# Mutations in a nanobody designed against NapD

The target is NapD, a chaperone for the bacterial periplasmic nitrate reductase. The site examined here consists mostly of β-strands, with some adjoining loops, and mixes hydrophobic and acidic side chains. All structures and effects below are computational predictions, and none has been confirmed by experiment.

Target sequence: MSLNEVHISSLIVHCAPEHLATIKSQIEEIDNAEIYGESPEGKIVVVMETENQGFITDNIEVINNLPNVLSTVLVYHQIETELDENESQNKNTGTQHSQTEGEV

Starting nanobody: QVQLQESGGGSVQAGGSLRLSCVASGSISSFYNMDWYRQAPGKQRELVAGITRRGIRLYGDFVKGRFTISRDNAKNTVYLQMDSLKPEDTAVYYCAAGLSPNDIGNYDYWGHGTQVTVSS

This is the structural model for those sequences.
């Protein structure tokens, strides 16, 4: 079963504000993760797009073990895939001649 | 000076679909992040979806797989495909963009918004 899956997830990393810069730099070394943003209170939003859940778990473990990380919380996890064998049925939904919903 | 313009809003029945577009006056490949936010009357503005320059996506937890963000650099446009719409999705939807990794929700560039109305 080839899984043409994309796992889309986001993680909140919490630390004391004085450690933000160092922890961000360490997270930026993780290949399939990216800093989405941060707060001055010490929260870092990390986004990940991976082939499977194992890579997400590995990244969370790495981040959770970084010095001065207080917590990590997975706040979103979605799988995008064409798991059904006949995904072509999906093409008919939402077909429209959108002439009537122009400029409102 | 960068300007963002949303389009594609309108009225639909519950269960329907809409596709929002956000066209930038400059190249969107120069933005670090581009987001869709929404705000219903009397509620706080909330993140719907975002996409990084590398194409990694973020969604609010209420999305539950119903919406898909994408970008088309050739058309200088970011899209929000909204499927399985619910009345709770009724709001003004805003496009926002930042040139650097900033505080989430604190971008310098915002569109004027497009109304989405979902009838039960």
């Amino acid at each position: 079963m080839s899984l043409n899956e994309v796992h889309i997830s986001s993680l909140i990393v919490h630390c004391a504000p004085e450690h933000l810069a160092t922890i961000k730099s360490q997270i930026e070394e993780i290949d399939n993760a990216e800093i989405y943003g941060e707060s001055p209170e010490g929260k870092i939003v990390v986004v990940m797009e991976t082939e499977n859940q194992g890579f997400i778990t590995d990244n969370i473990e790495v981040i959770n073990n970084l010095p001065n990380v207080l917590s990590t919380v997975l706040v979103y996890h979605q799988i995008e895939t064409e798991l059904d064998e006949n995904e072509s049925q999906n093409k008919n939904t939402g077909t429209q001649h959108s002439q009537t919903e122009g400029e409102v | 000076q960068v300007q963002l313009q949303e389009s594609g809003g309108g009225s639909v029945q519950a269960g329907g679909s809409l596709r929002l577009s956000c066209v930038a006056s400059g190249s969107i490949s120069s933005f670090y992040n581009m987001d869709w936010y929404r705000q219903a009357p009397g509620k706080q503005r909330e993140l719907v979806a975002g996409i990084t320059r590398r194409g990694i996506r973020l969604y609010g937890d209420f999305v539950k797989g119903r919406f898909t963000i994408s970008r088309d650099n050739a058309k200088n446009t970011v899209y929000l495909q909204m499927d399985s719409l619910k009345p709770e999705d009724t709001a003004v939807y805003y496009c926002a963009a930042g040139l650097s990794p900033n505080d989430i929700g604190n971008y310098d560039y915002w569109g004027h918004g497009t109304q989405v109305t979902v009838s039960s």

Residues are numbered sequentially along each chain, not by an antibody scheme. Mutated residues always belong to the binder, and the residues they contact belong to the target. Each mutant is made from, and compared with, the best design so far, called the working design.

## 1. Position 56

The mutant has phenylalanine in place of Ile56 in CDR2. The starting design has no reliable pose, so the isoleucine's contacts are unknown. As far as predicted binding goes, the mutation is highly beneficial, and this becomes the working design. Phe56 rests against target Asn32, Ala33, Glu34, Val47, Met48 and Glu49. Its broad ring probably anchors the loop by covering neighboring strands.

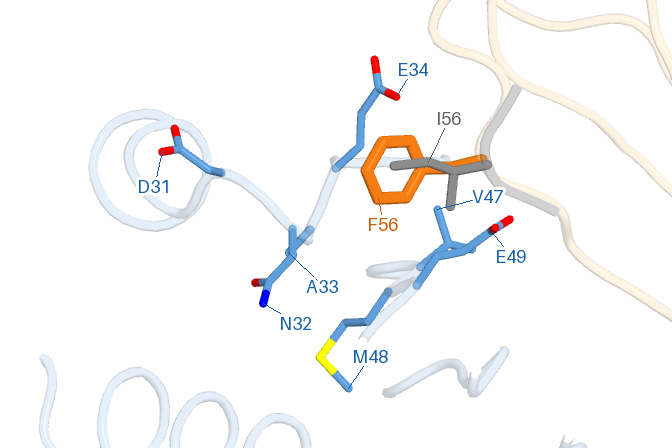
Phenylalanine (orange) in place of Ile56 (gray), with target residues (blue) including Ala33, Glu34, Val47 and Glu49. Throughout, dashed lines are the polar contacts of just the one model drawn; some don't hold up in repeat predictions, and the text doesn't count them.

## 2. Position 33

Glycine goes in place of Asn33 in CDR1, which lies against target Tyr36 and hydrogen-bonds to its backbone. The modelled hold on the target loosens. Gly33 makes no stable contact, and the Ile51 hydrogen bond to Tyr36 and the Phe56 contact with Glu49 also disappear. A side chain here appears to help seat CDR2 as well.

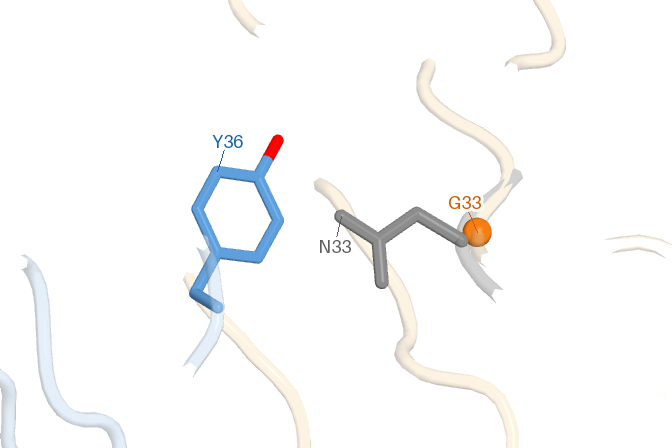
Glycine in place of Asn33, with target Tyr36.

## 3. Position 104

This mutant carries tryptophan in place of Ile104, a CDR3 residue touching Tyr36, Gly37 and Val45. It is predicted to roughly match the working design and is not kept. Tryptophan meets the same residues, while binder Arg54 loses its hydrogen bond to the Asp31 backbone. The added bulk seems to find nothing new to cover.

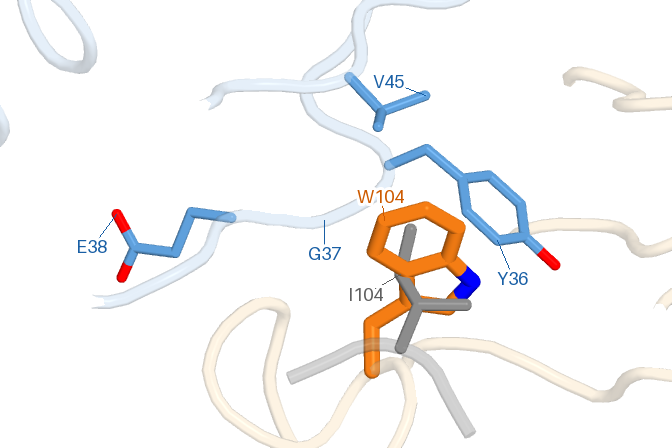
Tryptophan in place of Ile104, with target Tyr36, Gly37, Glu38 and Val45.

## 4. Positions 55 and 58

CDR2 receives leucine in place of Gly55, which grazes Glu49, and lysine in place of Leu58, which contacts Tyr36 and Val47. In the model, the pair seems to strongly disfavor complex formation, and no reliable pose emerges. A charge on a hydrophobic patch or a loop strained by losing glycine could each be responsible.

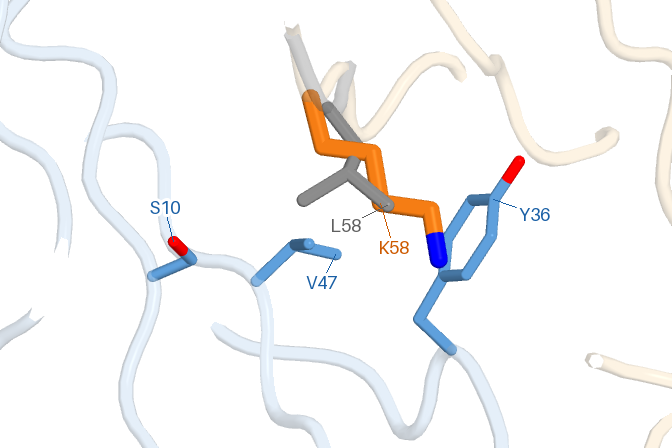
Lysine in place of Leu58, overlaid on the earlier pose, with target Ser10, Tyr36 and Val47.

## 5. Position 101

Arginine goes in place of Pro101 in CDR3, which only brushes the target from Ile35 to Glu38. For predicted binding, the mutation is neutral, and proline stays. Arg101 forms a salt bridge with Glu28 and contacts Ile35. An ion pair at the rim may barely repay the cost of shedding water.

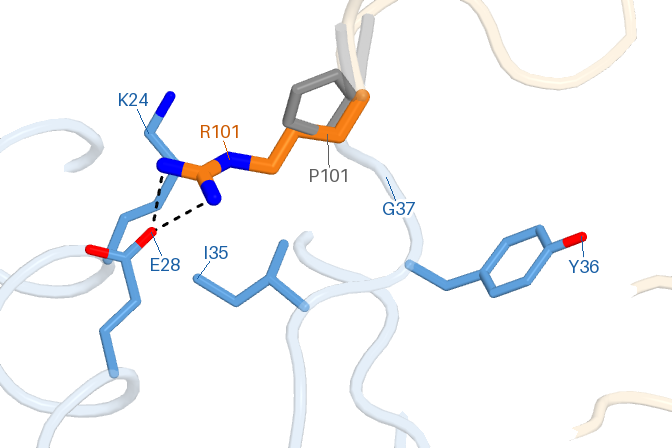
Arginine in place of Pro101, with target Lys24, Glu28 and Ile35.

## 6. Positions 35 and 56

The mutations are tyrosine in place of Asp35, which touches and hydrogen-bonds to Tyr36, and tryptophan in place of Phe56, which covers the patch around Glu34 and Val47. The computed hold loosens sharply, leaving no dependable pose. Both side chains are larger than before, and either may crowd the interface.

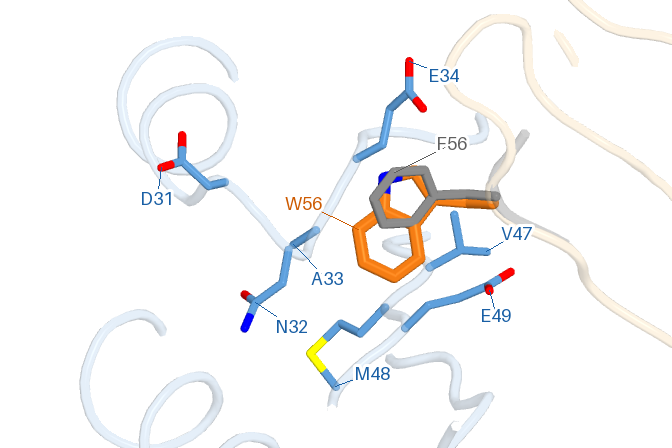
Tryptophan in place of Phe56, overlaid on the earlier pose, with target residues including Glu34, Val47 and Glu49.

## 7. Position 54

Methionine goes in place of Arg54 in CDR2, which lies along Glu34 and hydrogen-bonds to the Asp31 backbone. The mutant is predicted to underperform the working design. Met54 keeps the Glu34 contact but not the hydrogen bond. Losing a positive charge beside these acidic residues may also matter.

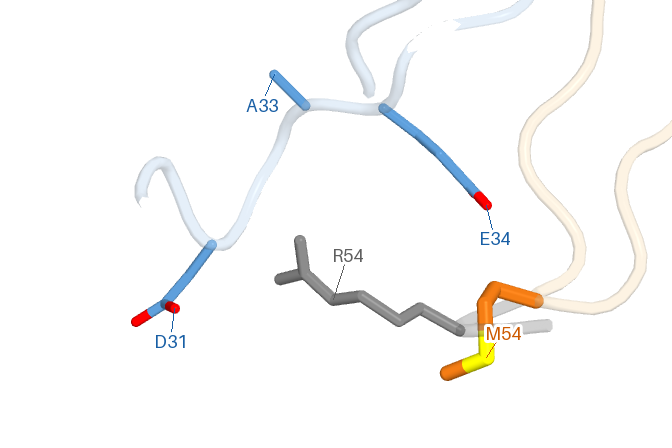
Methionine in place of Arg54, with target Asp31, Ala33 and Glu34.

## 8. Positions 59 and 102

This mutant combines phenylalanine in place of Tyr59, which touches Tyr76, with glycine in place of Asn102, which shares a backbone hydrogen bond with Glu38. The pair seems to favor the modelled complex, and both mutations enter the working design. Phe59 now reaches Ile8 as well as Tyr76, and Gly102 retains the backbone bond. Better hydrophobic packing is a plausible cause, although neither mutation is tested alone.

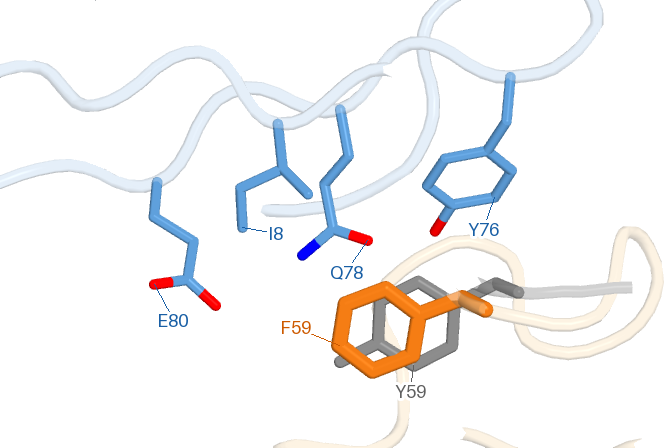
Phenylalanine in place of Tyr59, with target Ile8, Tyr76, Gln78 and Glu80.

## 9. Positions 50 and 54

Valine goes in place of Gly50, a CDR2 residue just touching Tyr36, and tyrosine in place of Arg54, which contacts Asp31 and Glu34. Together they are highly detrimental to predicted binding, and the binder finds no settled pose. Valine may crowd Tyr36, but the loss of arginine could contribute too.

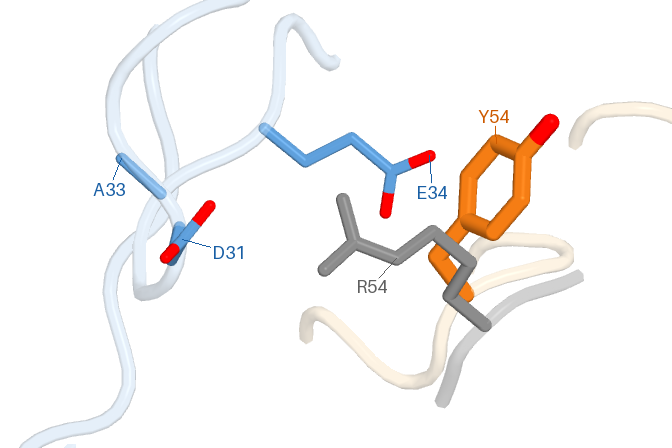
Tyrosine in place of Arg54, overlaid on the earlier pose, with target Asp31, Ala33 and Glu34.

## 10. Position 33

The mutant has lysine in place of Asn33, which rests on Tyr36 and bonds to its backbone. The predicted hold tightens, and Lys33 joins the working design. Lysine makes the same contacts, so these do not explain the gain. Its positive charge may suit the acidic surface, while it still supplies the support that glycine lacks.

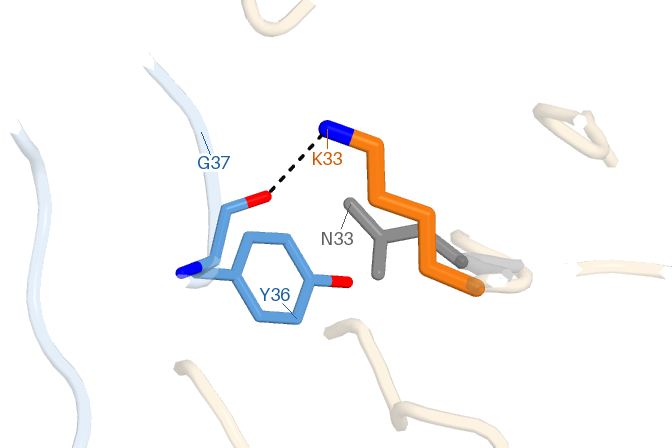
Lysine in place of Asn33, with target Tyr36 and Gly37.

## 11. Position 101

Serine goes in place of Pro101, which skims Ile35 through Glu38. The mutant about matches the working design in the prediction and is set aside. Ser101 hydrogen-bonds to Lys24 and to the Glu38 backbone, but binder Gly102 loses its own bond to Glu38. The loop appears largely to exchange one contact for another.

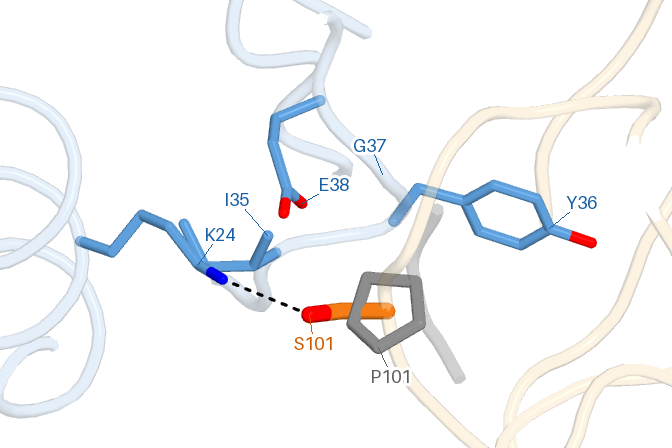
Serine in place of Pro101, with target residues including Lys24 and Glu38.

## 12. Position 50

The only mutation is tyrosine in place of Gly50, which lightly contacts Tyr36. It seems to strongly disfavor the computed complex, and no credible pose remains. Together with the valine mutant, this suggests that the target's ring leaves little room for a side chain here.

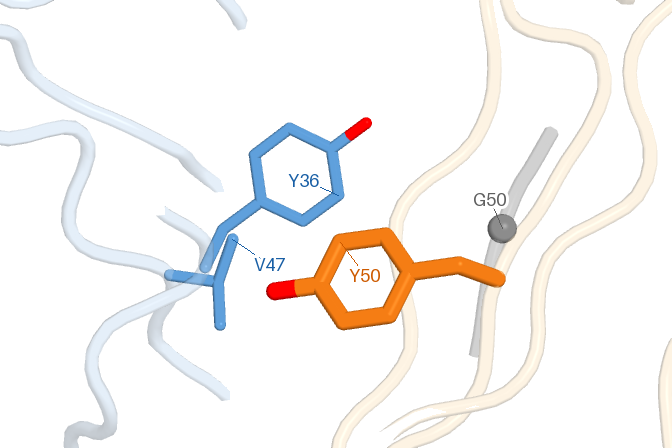
Tyrosine in place of Gly50, with target Tyr36 and Val47.

## 13. Positions 101 and 103

Serine in place of the lightly contacting Pro101 is paired with tyrosine in place of Asp103, which touches Ser39 and bonds to Glu38 backbone to backbone. The pair is neutral for predicted binding and is not adopted. Ser101 makes only glancing contacts, and Tyr103 lies against Glu38, Ser39 and Pro40. Binder Ile104 takes over the backbone bond, and Leu58 reaches Val45. CDR3 apparently has several comparable ways to meet this strand.

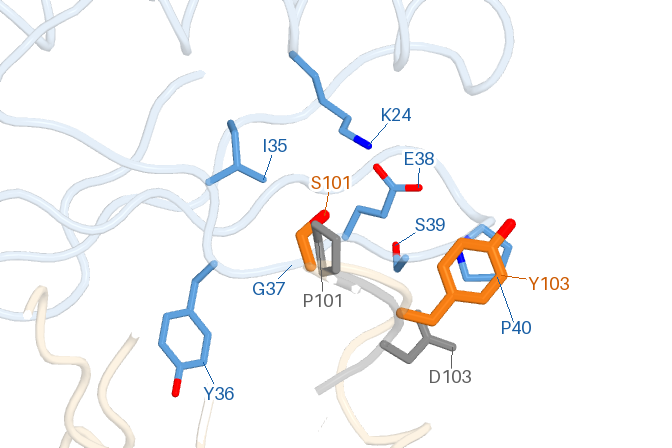
Serine in place of Pro101 and tyrosine in place of Asp103, with target residues including Glu38, Ser39 and Pro40.

## 14. Positions 58 and 102

Arginine goes in place of Leu58, which sits on Tyr36 and Val47, and alanine in place of Gly102, which bonds to the Glu38 backbone. The modelled hold loosens greatly, and the pose becomes unreliable. As with lysine, a charge at position 58 is the likely problem, but alanine's part cannot be separated.

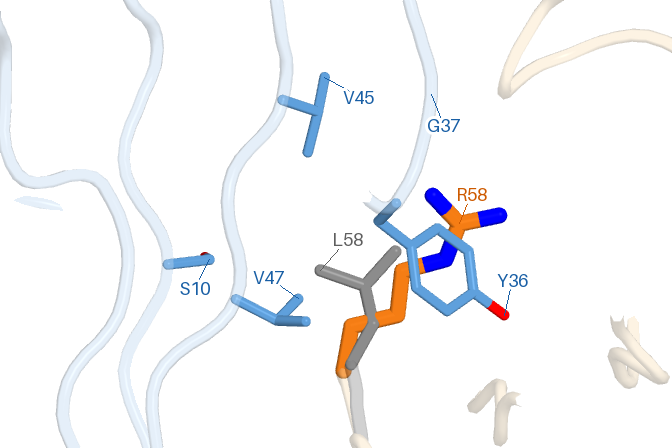
Arginine in place of Leu58, overlaid on the earlier pose, with target Tyr36, Val45 and Val47.

## 15. Position 32

This mutant has isoleucine in place of Tyr32 in CDR1, which hydrogen-bonds to the backbone of target Ile35. It is predicted to fall far short of the working design. Ile32 has no lasting contact, and binder Asp103 loses its backbone bond to Glu38. Isoleucine probably lacks both the reach and the hydroxyl needed to engage the strand.

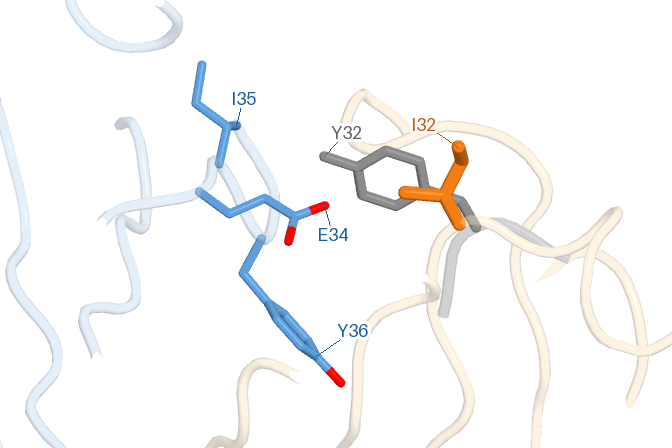
Isoleucine in place of Tyr32, with target Glu34, Ile35 and Tyr36.

## 16. Positions 54 and 59

Aspartate goes in place of Arg54, which now contacts only Glu34, and tryptophan in place of Phe59, which touches Ile8 and Tyr76. The pair seems to heavily disfavor the predicted complex. Asp54 brings a negative charge close to Glu34, and Trp59 keeps only Tyr76. Binder Arg57 also loses Ile8, and Asp103 its bond to Glu38. Repulsion and poorer packing may both contribute.

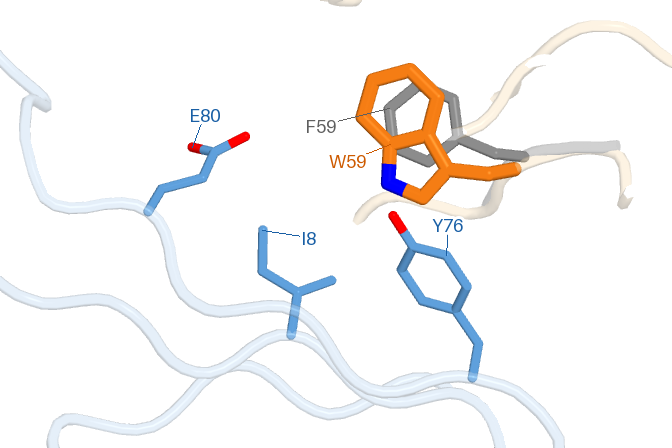
Tryptophan in place of Phe59, with the earlier binder overlaid on the new pose, beside target Ile8, Tyr76 and Glu80.

## 17. Position 58

Phenylalanine goes in place of Leu58, which rests on Tyr36 and Val47. For computed binding, the mutation is neutral, and leucine stays. Phe58 adds Ser10 and Val45 to those contacts, while binder Asp103 loses its bond to Glu38. The patch seems to accept either hydrophobic side chain.

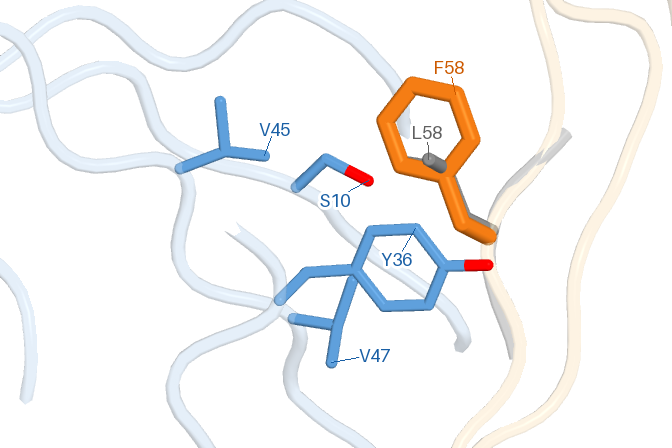
Phenylalanine in place of Leu58, with target Ser10, Tyr36, Val45 and Val47.

## 18. Positions 56 and 57

Methionine in place of Phe56, on the patch around Glu34 and Val47, accompanies lysine in place of Arg57. That arginine touches Ile8, forms salt bridges with Glu49 and Glu80, and bonds to Glu49 through its own backbone. The predicted hold loosens. Met56 loses Asn32, and Lys57 keeps only Ile8, although binder Leu58 gains Val45 and Gly65 bonds to Tyr76. The lost salt bridges are a likely cause, but methionine may share responsibility.

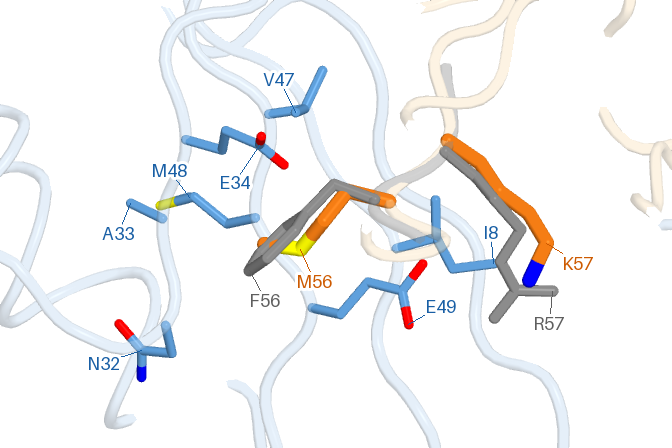
Methionine in place of Phe56 and lysine in place of Arg57, with target residues including Ile8, Glu34, Val47 and Glu49.

## The final design and what the site favors

The best design is mutant 10, which carries Lys33, Phe56, Phe59 and Gly102. It has a well-defined modelled interface and is predicted to bind far better than the starting nanobody.

Final sequence: QVQLQESGGGSVQAGGSLRLSCVASGSISSFYKMDWYRQAPGKQRELVAGITRRGFRLFGDFVKGRFTISRDNAKNTVYLQMDSLKPEDTAVYYCAAGLSPGDIGNYDYWGHGTQVTVSS

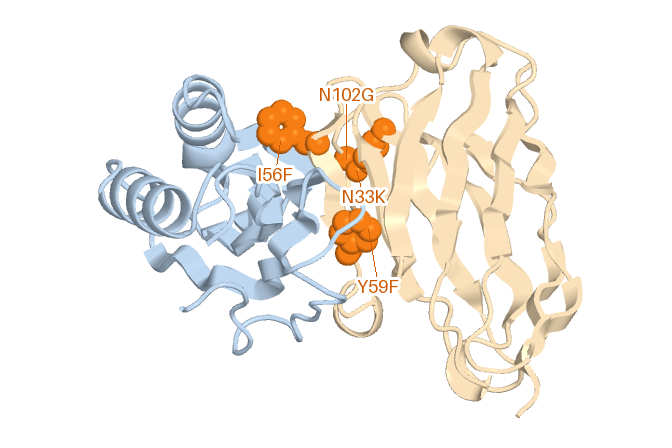
The final complex, with the target pale blue, the binder pale orange and the mutated side chains as orange spheres.

The predictions favor a binder that surrounds target Tyr36, here with Lys33, Asp35, Ile51, Thr52, Leu58 and Ile104, while glycine at position 50 leaves it room. Along the same stretch, binder Tyr32 bonds to the Ile35 backbone, and the CDR3 backbone pairs with Glu38. CDR2 supplies much of the rest: phenylalanine at 56 over Glu34 and Val47, leucine or phenylalanine at 58, and phenylalanine at 59 against Ile8 and Tyr76. Positive residues are favored at 33, at 54 beside Glu34, and probably at 57, where arginine bridges Glu49 and Glu80. Positions 101, 103 and 104 tolerate the substitutions tried without gaining from them.

The predictions argue against bulk at position 50, glycine at 33 and the loss of Tyr32 or Arg54. Charge at 58, an acid at 54 and larger rings at 35, 56 or 59 also look unfavorable, although that evidence comes only from paired mutations.